The target is the Mu-like prophage FluMu N-terminal domain-containing protein from Alphaproteobacteria.

Target sequence, possibly a single domain: MTGKFLIAATVAAGFWRCGRHFTESGIVVDGSDFTEEQWERLKAEAKLRVEEVPEDDDAGPDERAVRIAEGITTLSAEDFQRDGKPKLDSLNALLGDELGKITGAERDAVWRVVKEGGFEAPTASS

Starting antibody Fv: VH: EVQLVESGGGLVQPGGSLRLSCAASGFDIENYWMHWVRQAPGKGLEWVGALLFGDYRSYNSNLKSRFTISRDTSKNTVYLQMNSLRAEDTAVYYCARGLNTGSPHNFDYWGQGTLVTVSS VL: DIQMTQSPSSLSASVGDRVTITCRASESIRRLLSWYQQKPGKAPKLLIYNANTLQSGVPSRFSGSGSGTDFTLTISSLQPEDFATYYCKQYRYSPPTFGQGTKVEIK

Nothing here rests on a binding measurement; every structure and outcome is a prediction.

The first variant is H:R57K, in CDR-H2 (H: and L: mark the antibody's heavy and light chains, each numbered sequentially; target residues have no prefix). H:Arg57 only grazes Asp58 and Val66. By the score, the variant is inferior to the starting design, which remains the incumbent, the best design so far. The lysine brushes Val66 alone, and the binder shifts on the target. The charge is conserved, so arginine's reach or flat guanidinium group may matter, though such light contacts are thin evidence.

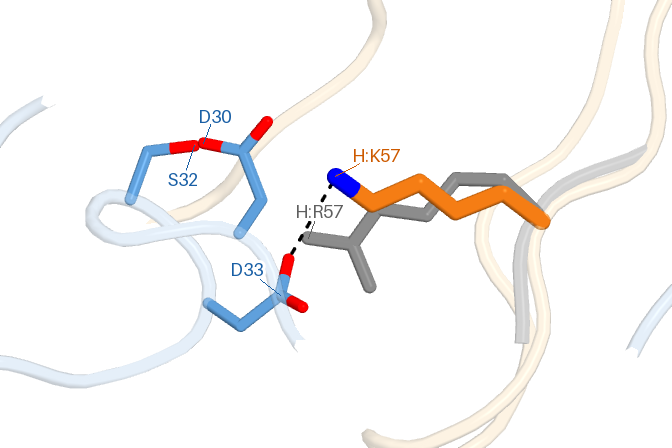
H:R57K near target Asp30, Ser32 and Asp33, with the old binder laid onto the new pose; close-ups show the old side chain gray, the new one orange and the target blue. Throughout, dashed lines are the polar contacts of just the one model drawn; the text counts only contacts that most of the models share.

Next comes H:N100L/L:Y91F. H:Asn100, in CDR-H3, makes a backbone-to-backbone hydrogen bond with Glu120, while L:Tyr91, in CDR-L3, lightly touches Thr74. The pair scores as inferior. In a shifted pose, the phenylalanine keeps its light touch, but the leucine merely skims Gly118 and Glu120, without the hydrogen bond. Any residue here has the backbone atoms for that bond, so its loss suggests a displaced loop, for which either swap could be responsible.

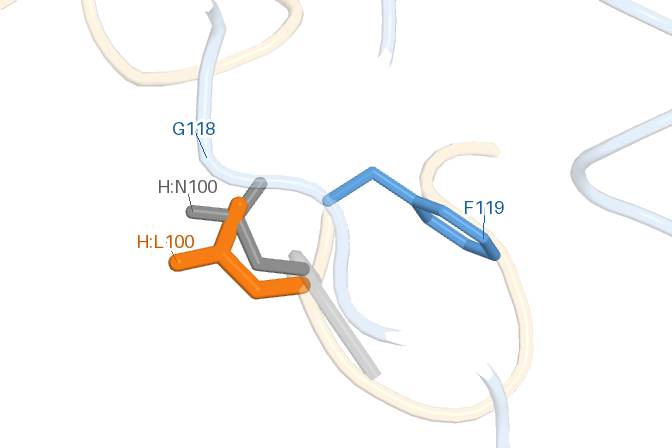
H:N100L with target Gly118 and Phe119, the old binder overlaid on the new pose.

H:Y56V replaces a CDR-H2 tyrosine that lies against Ala65, Val66, Ala69 and Val113. The score puts this variant far below the incumbent. No reliable binding arrangement is predicted. Those small nonpolar side chains come from two helical stretches, and a broad ring can cover them together, whereas valine is probably too short.

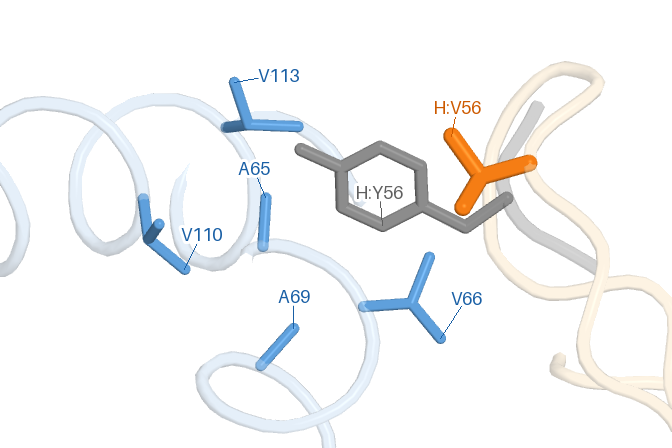
H:Y56V with target Ala65, Val66, Ala69, Val110 and Val113.

H:Y56R/H:P104L changes the same tyrosine along with a CDR-H3 proline that rests on Thr73 and Phe119. This variant is greatly inferior by the score, and its placement on the target is uncertain. Arginine would bring a charge onto a nonpolar patch, and removing proline may loosen the loop. The two effects cannot be separated.

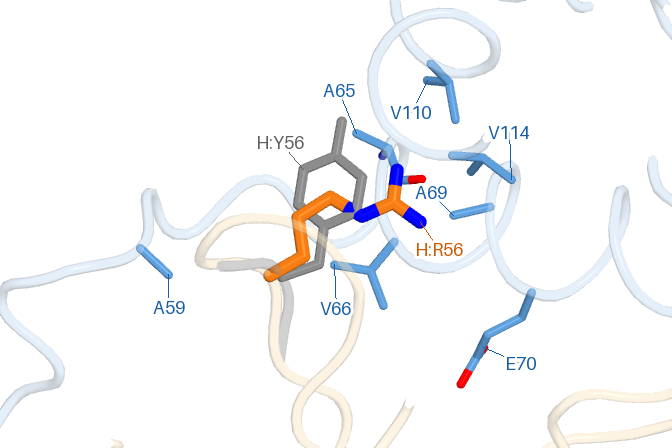
H:Y56R, laid onto the earlier pose, with target Ala59, Ala65, Val66, Ala69, Glu70, Val110 and Val114.

H:N100G removes the side chain of the residue whose backbone bonds to Glu120. It scores as far inferior, and the prediction settles on no dependable pose. Glycine allows many more backbone conformations, so a plausible reading is that asparagine helps hold CDR-H3 in shape.

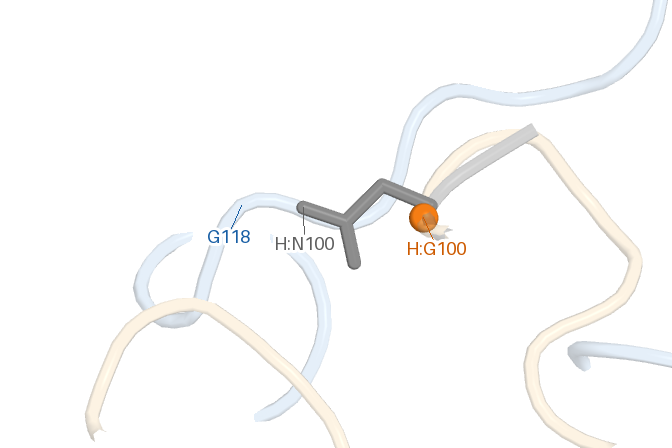
H:N100G with target Gly118, the variant superimposed on the earlier pose.

With L:Y91T, a tyrosine that just reaches Thr74 becomes a small, branched residue. The incumbent is superior by the score. The variant cannot be placed with confidence, which the loss of so faint a contact hardly explains. The ring may instead support the neighboring antibody loops.

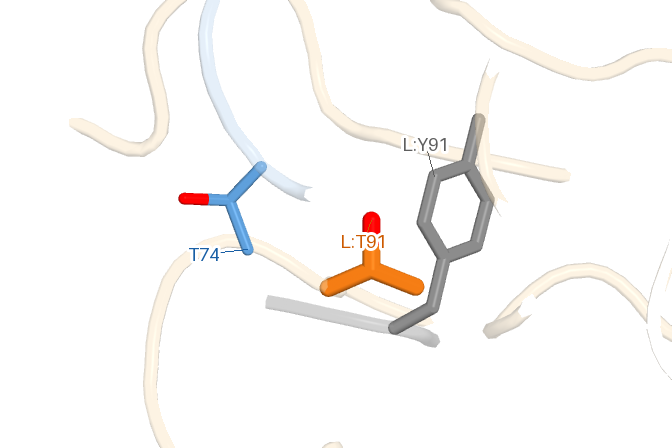
L:Y91T with target Thr74.

H:G102T adds a side chain in CDR-H3, where the glycine makes only glancing contact with Thr73. The result is far inferior by the score, with no trustworthy model of the complex. Threonine branches close to the backbone, so it may crowd the target or resist a turn that glycine makes easily.

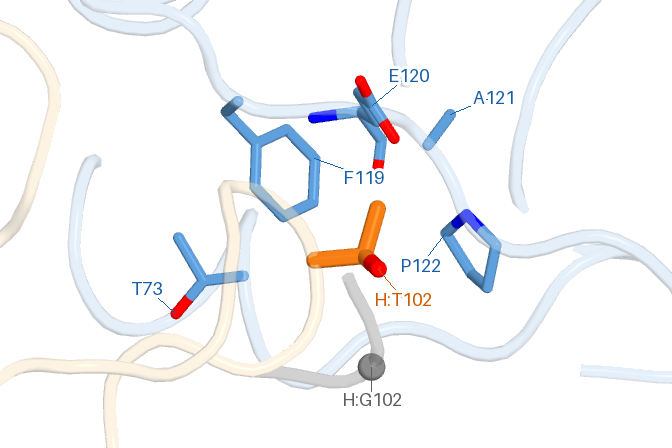
H:G102T, set onto the earlier pose, with target Thr73, Phe119, Glu120, Ala121 and Pro122.

H:Y56L/H:H105N alters the tyrosine covering Ala65, Val66, Ala69 and Val113, plus a CDR-H3 histidine that brushes Glu70. The score ranks the pair as inferior. The binder moves, the asparagine finds no lasting contact, and the leucine holds Ala65 and Val66 but not Ala69 or Val113. Leucine appears to have suitable chemistry but too little breadth, although the second swap may share the cost.

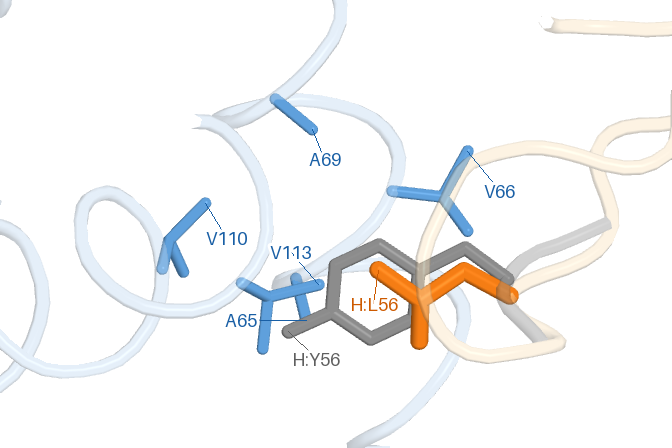
H:Y56L with target Ala65, Val66, Ala69, Val110 and Val113.

In H:D55Y/H:N100D, a CDR-H2 aspartate with no steady target contact changes together with the asparagine bonded to Glu120. This variant, too, is inferior by the score. In its altered pose, H:Tyr55 settles against Pro61 and Val113, and H:Tyr56 gains Val110, but H:Asp100 has no stable partner. Repulsion from Glu120 or a change in loop shape could outweigh the added packing. Extra contacts alone do not guarantee a better design.

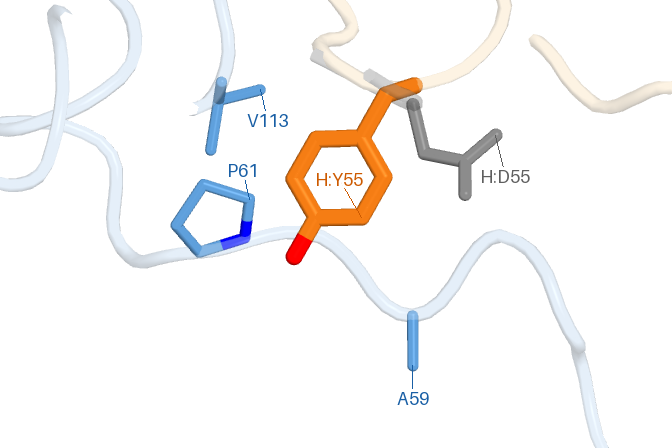
H:D55Y with target Ala59, Pro61 and Val113, the old binder laid onto the new pose.

H:S103T/L:S94G changes two serines: the one in CDR-H3 grazes Thr73 and Thr74, and the one in CDR-L3 leans on Arg67. The incumbent again scores as superior. As the pose shifts, the threonine brushes only Thr73 and the glycine loses hold of the target. Giving up the Arg67 contact is one likely cost, and threonine's extra methyl group may be another.

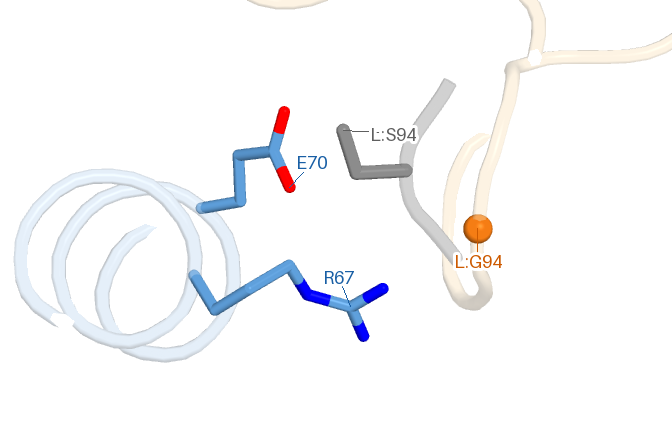
L:S94G with target Arg67 and Glu70.

H:H105Q replaces the histidine that lightly touches Glu70. By the score it is superior, and it becomes the incumbent. The binder repositions, and the glutamine grazes Thr73 and Thr74 as well as Glu70. A flexible, neutral amide may suit this polar helix face better than a ring, and it reaches farther than the asparagine tried earlier. The contacts remain light, so this explanation is tentative.

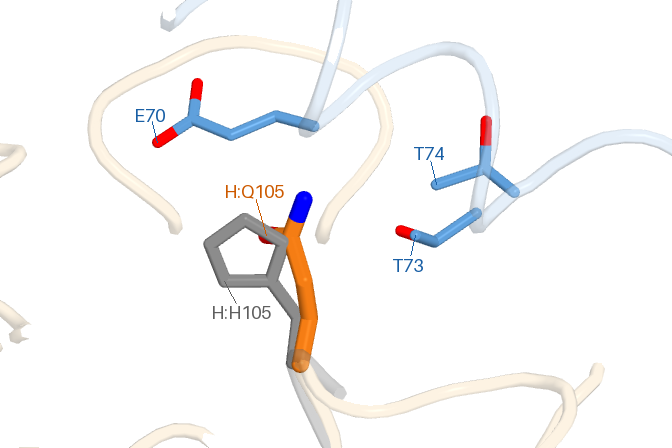
H:H105Q with target Glu70, Thr73 and Thr74, the old binder overlaid on the new pose.

On that background, L:L32H/L:S94Y replaces a CDR-L1 leucine packed against Thr74 and the serine lying on Arg67. The variant proves far inferior by the score. The histidine keeps the Thr74 packing and adds a hydrogen bond to its backbone, while the tyrosine and H:Ser58 pack against Glu70. But the pose changes, position L:94 leaves Arg67, and L:Arg92 loses a backbone hydrogen bond to that same arginine. The bulky tyrosine may pry CDR-L3 away, though neither swap is tested alone.

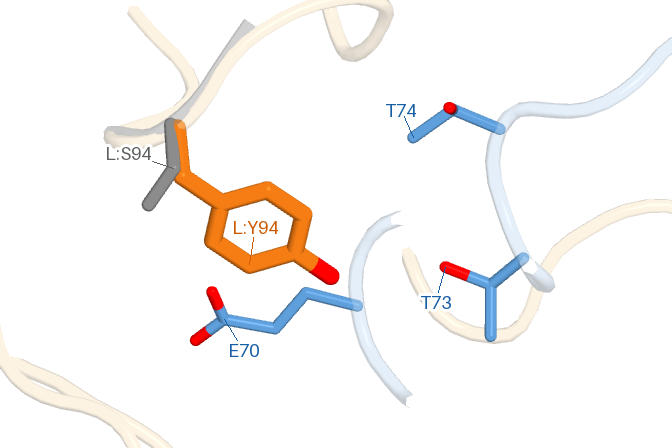
L:S94Y with target Glu70, Thr73 and Thr74, the old binder superimposed on the new pose.

H:W33V shrinks a CDR-H1 tryptophan that covers Glu70 and Thr73. The score finds it inferior to the incumbent. The valine makes no steady contact, and the binder resettles, bringing H:Leu52 onto Glu70, H:Phe53 onto Gly118 and H:Tyr56 onto Val114. In this background, those gains apparently fail to make up for the missing ring.

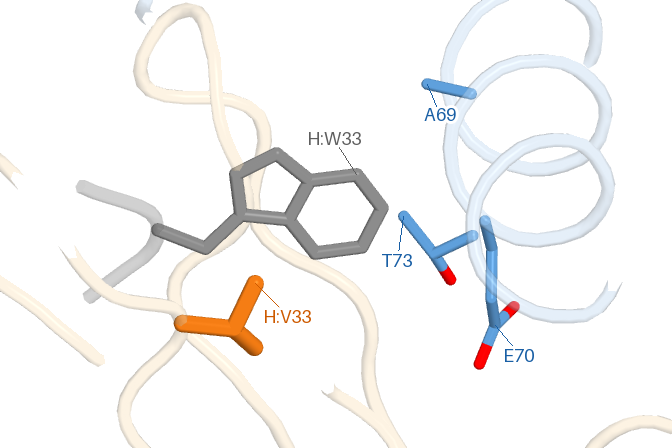
H:W33V with target Ala69, Glu70 and Thr73.

H:R57D/L:R30Q removes two peripheral arginines. H:Arg57 now skims target Asp57 and Val66, and L:Arg30, in CDR-L1, skims Ala93 and Leu94. The outcome is inferior by the score. In the shifted complex, the glutamine keeps the same light contacts, while the aspartate brushes Pro61 and Val66. A negative charge probably sits poorly beside the target's acidic stretch around Asp57 and Asp58, but charge cannot be the whole story, since lysine also fell short here.

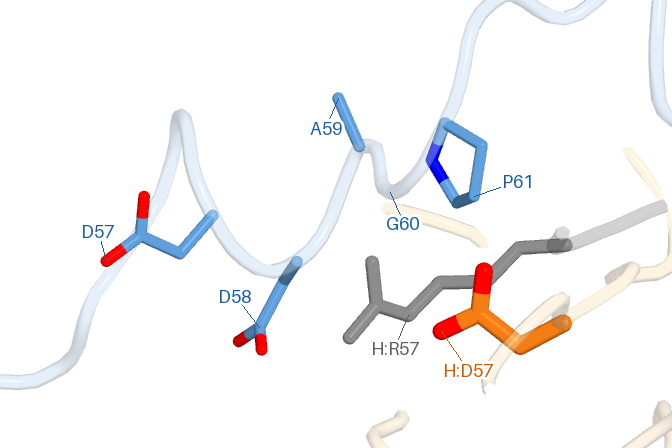
H:R57D with target Asp57, Asp58, Ala59, Gly60 and Pro61.

H:N31K changes a CDR-H1 asparagine that just reaches Gly117. This variant scores as superior and takes over as the incumbent, retaining H:H105Q. The lysine has no consistent target partner, so contacts do not explain the gain. Long-range attraction to an acidic target is one possibility.

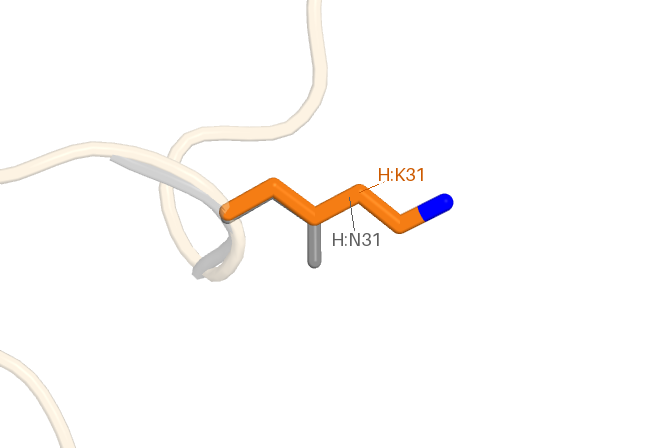
H:N31K, the old binder laid onto the new pose, with no target residue close enough to draw.

H:W33V/H:P104Q combines removal of the tryptophan over Glu70 and Thr73 with replacement of the proline resting on Thr73. The pair is superior by the score and is carried forward. The pose shifts so that the valine packs against Thr73 and H:Gln104 forms a backbone-to-backbone hydrogen bond with it. H:Leu52 gains Ala69 and Glu70, and H:Phe53 gains Thr73 while leaving Gly117. L:Arg30 gives up packing on Leu94, as does L:Leu32 on Thr74.

Unlike proline, glutamine has a backbone NH to donate, and the smaller valine may let the helix approach it. Since H:W33V was inferior alone, the swaps may cooperate. However, H:P104Q is never tested by itself, and H:N31K has arrived in the meantime.

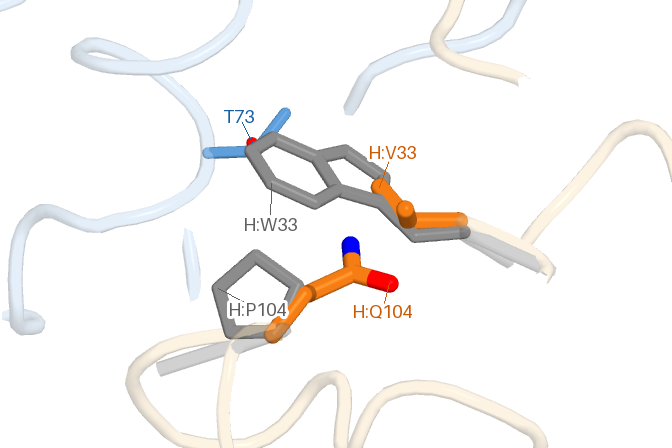
H:W33V/H:P104Q with target Thr73, the old binder overlaid on the new pose.

The best design overall carries H:N31K/H:W33V/H:P104Q/H:H105Q. It is far superior to the start by the score, and its interface is predicted with confidence.

Final sequence: VH: EVQLVESGGGLVQPGGSLRLSCAASGFDIEKYVMHWVRQAPGKGLEWVGALLFGDYRSYNSNLKSRFTISRDTSKNTVYLQMNSLRAEDTAVYYCARGLNTGSQQNFDYWGQGTLVTVSS VL: DIQMTQSPSSLSASVGDRVTITCRASESIRRLLSWYQQKPGKAPKLLIYNANTLQSGVPSRFSGSGSGTDFTLTISSLQPEDFATYYCKQYRYSPPTFGQGTKVEIK

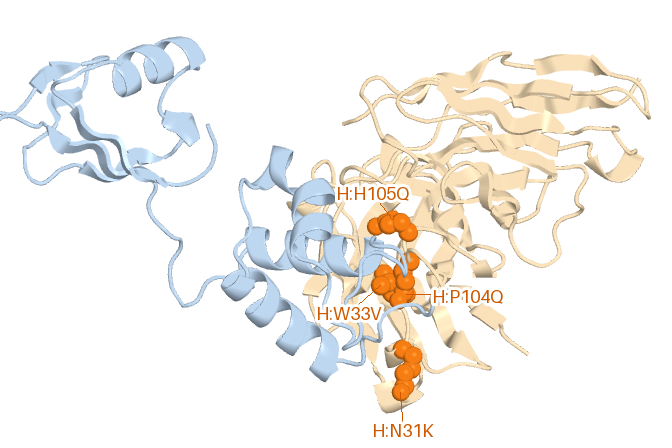
The whole final complex, with the target pale blue, the binder pale orange and the side chains that differ from the start as orange spheres.

The predictions favor broad nonpolar side chains from CDR-H2. H:Tyr56 spans Ala65, Val66, Ala69, Val113 and Val114, while H:Phe53 covers Thr73, Val114, Gly118 and Phe119, and H:Leu52 lies on Ala69 and Glu70. Around Thr73 and Thr74, they favor small or flexible residues and backbone hydrogen bonds. H:Val33 and H:Gln105 supply packing, H:Gln104 bonds to the Thr73 backbone, and H:Ser103 bonds to that of Thr74.

The target's charged residues take polar partners in the model. Glu63 pairs with the framework residue H:Lys64, and Glu70 accepts hydrogen bonds from H:Ser58 and L:Ser94, the latter also resting on Arg67. Asp97 forms a salt bridge with L:Arg92 and a hydrogen bond with L:Tyr93, and L:Arg92 also bonds to Arg67 and the Ala93 backbone.

The predictions argue against shrinking H:Tyr56, enlarging H:Gly102, or replacing H:Asn100, H:Arg57 or L:Tyr91, even where direct contacts look minor. They also disfavor trimming H:Trp33 on its own. With less certainty, because the evidence comes from paired swaps, they discourage a charge at H:56, added acids near the target's carboxylates, and changes that pull CDR-L3 away from Arg67.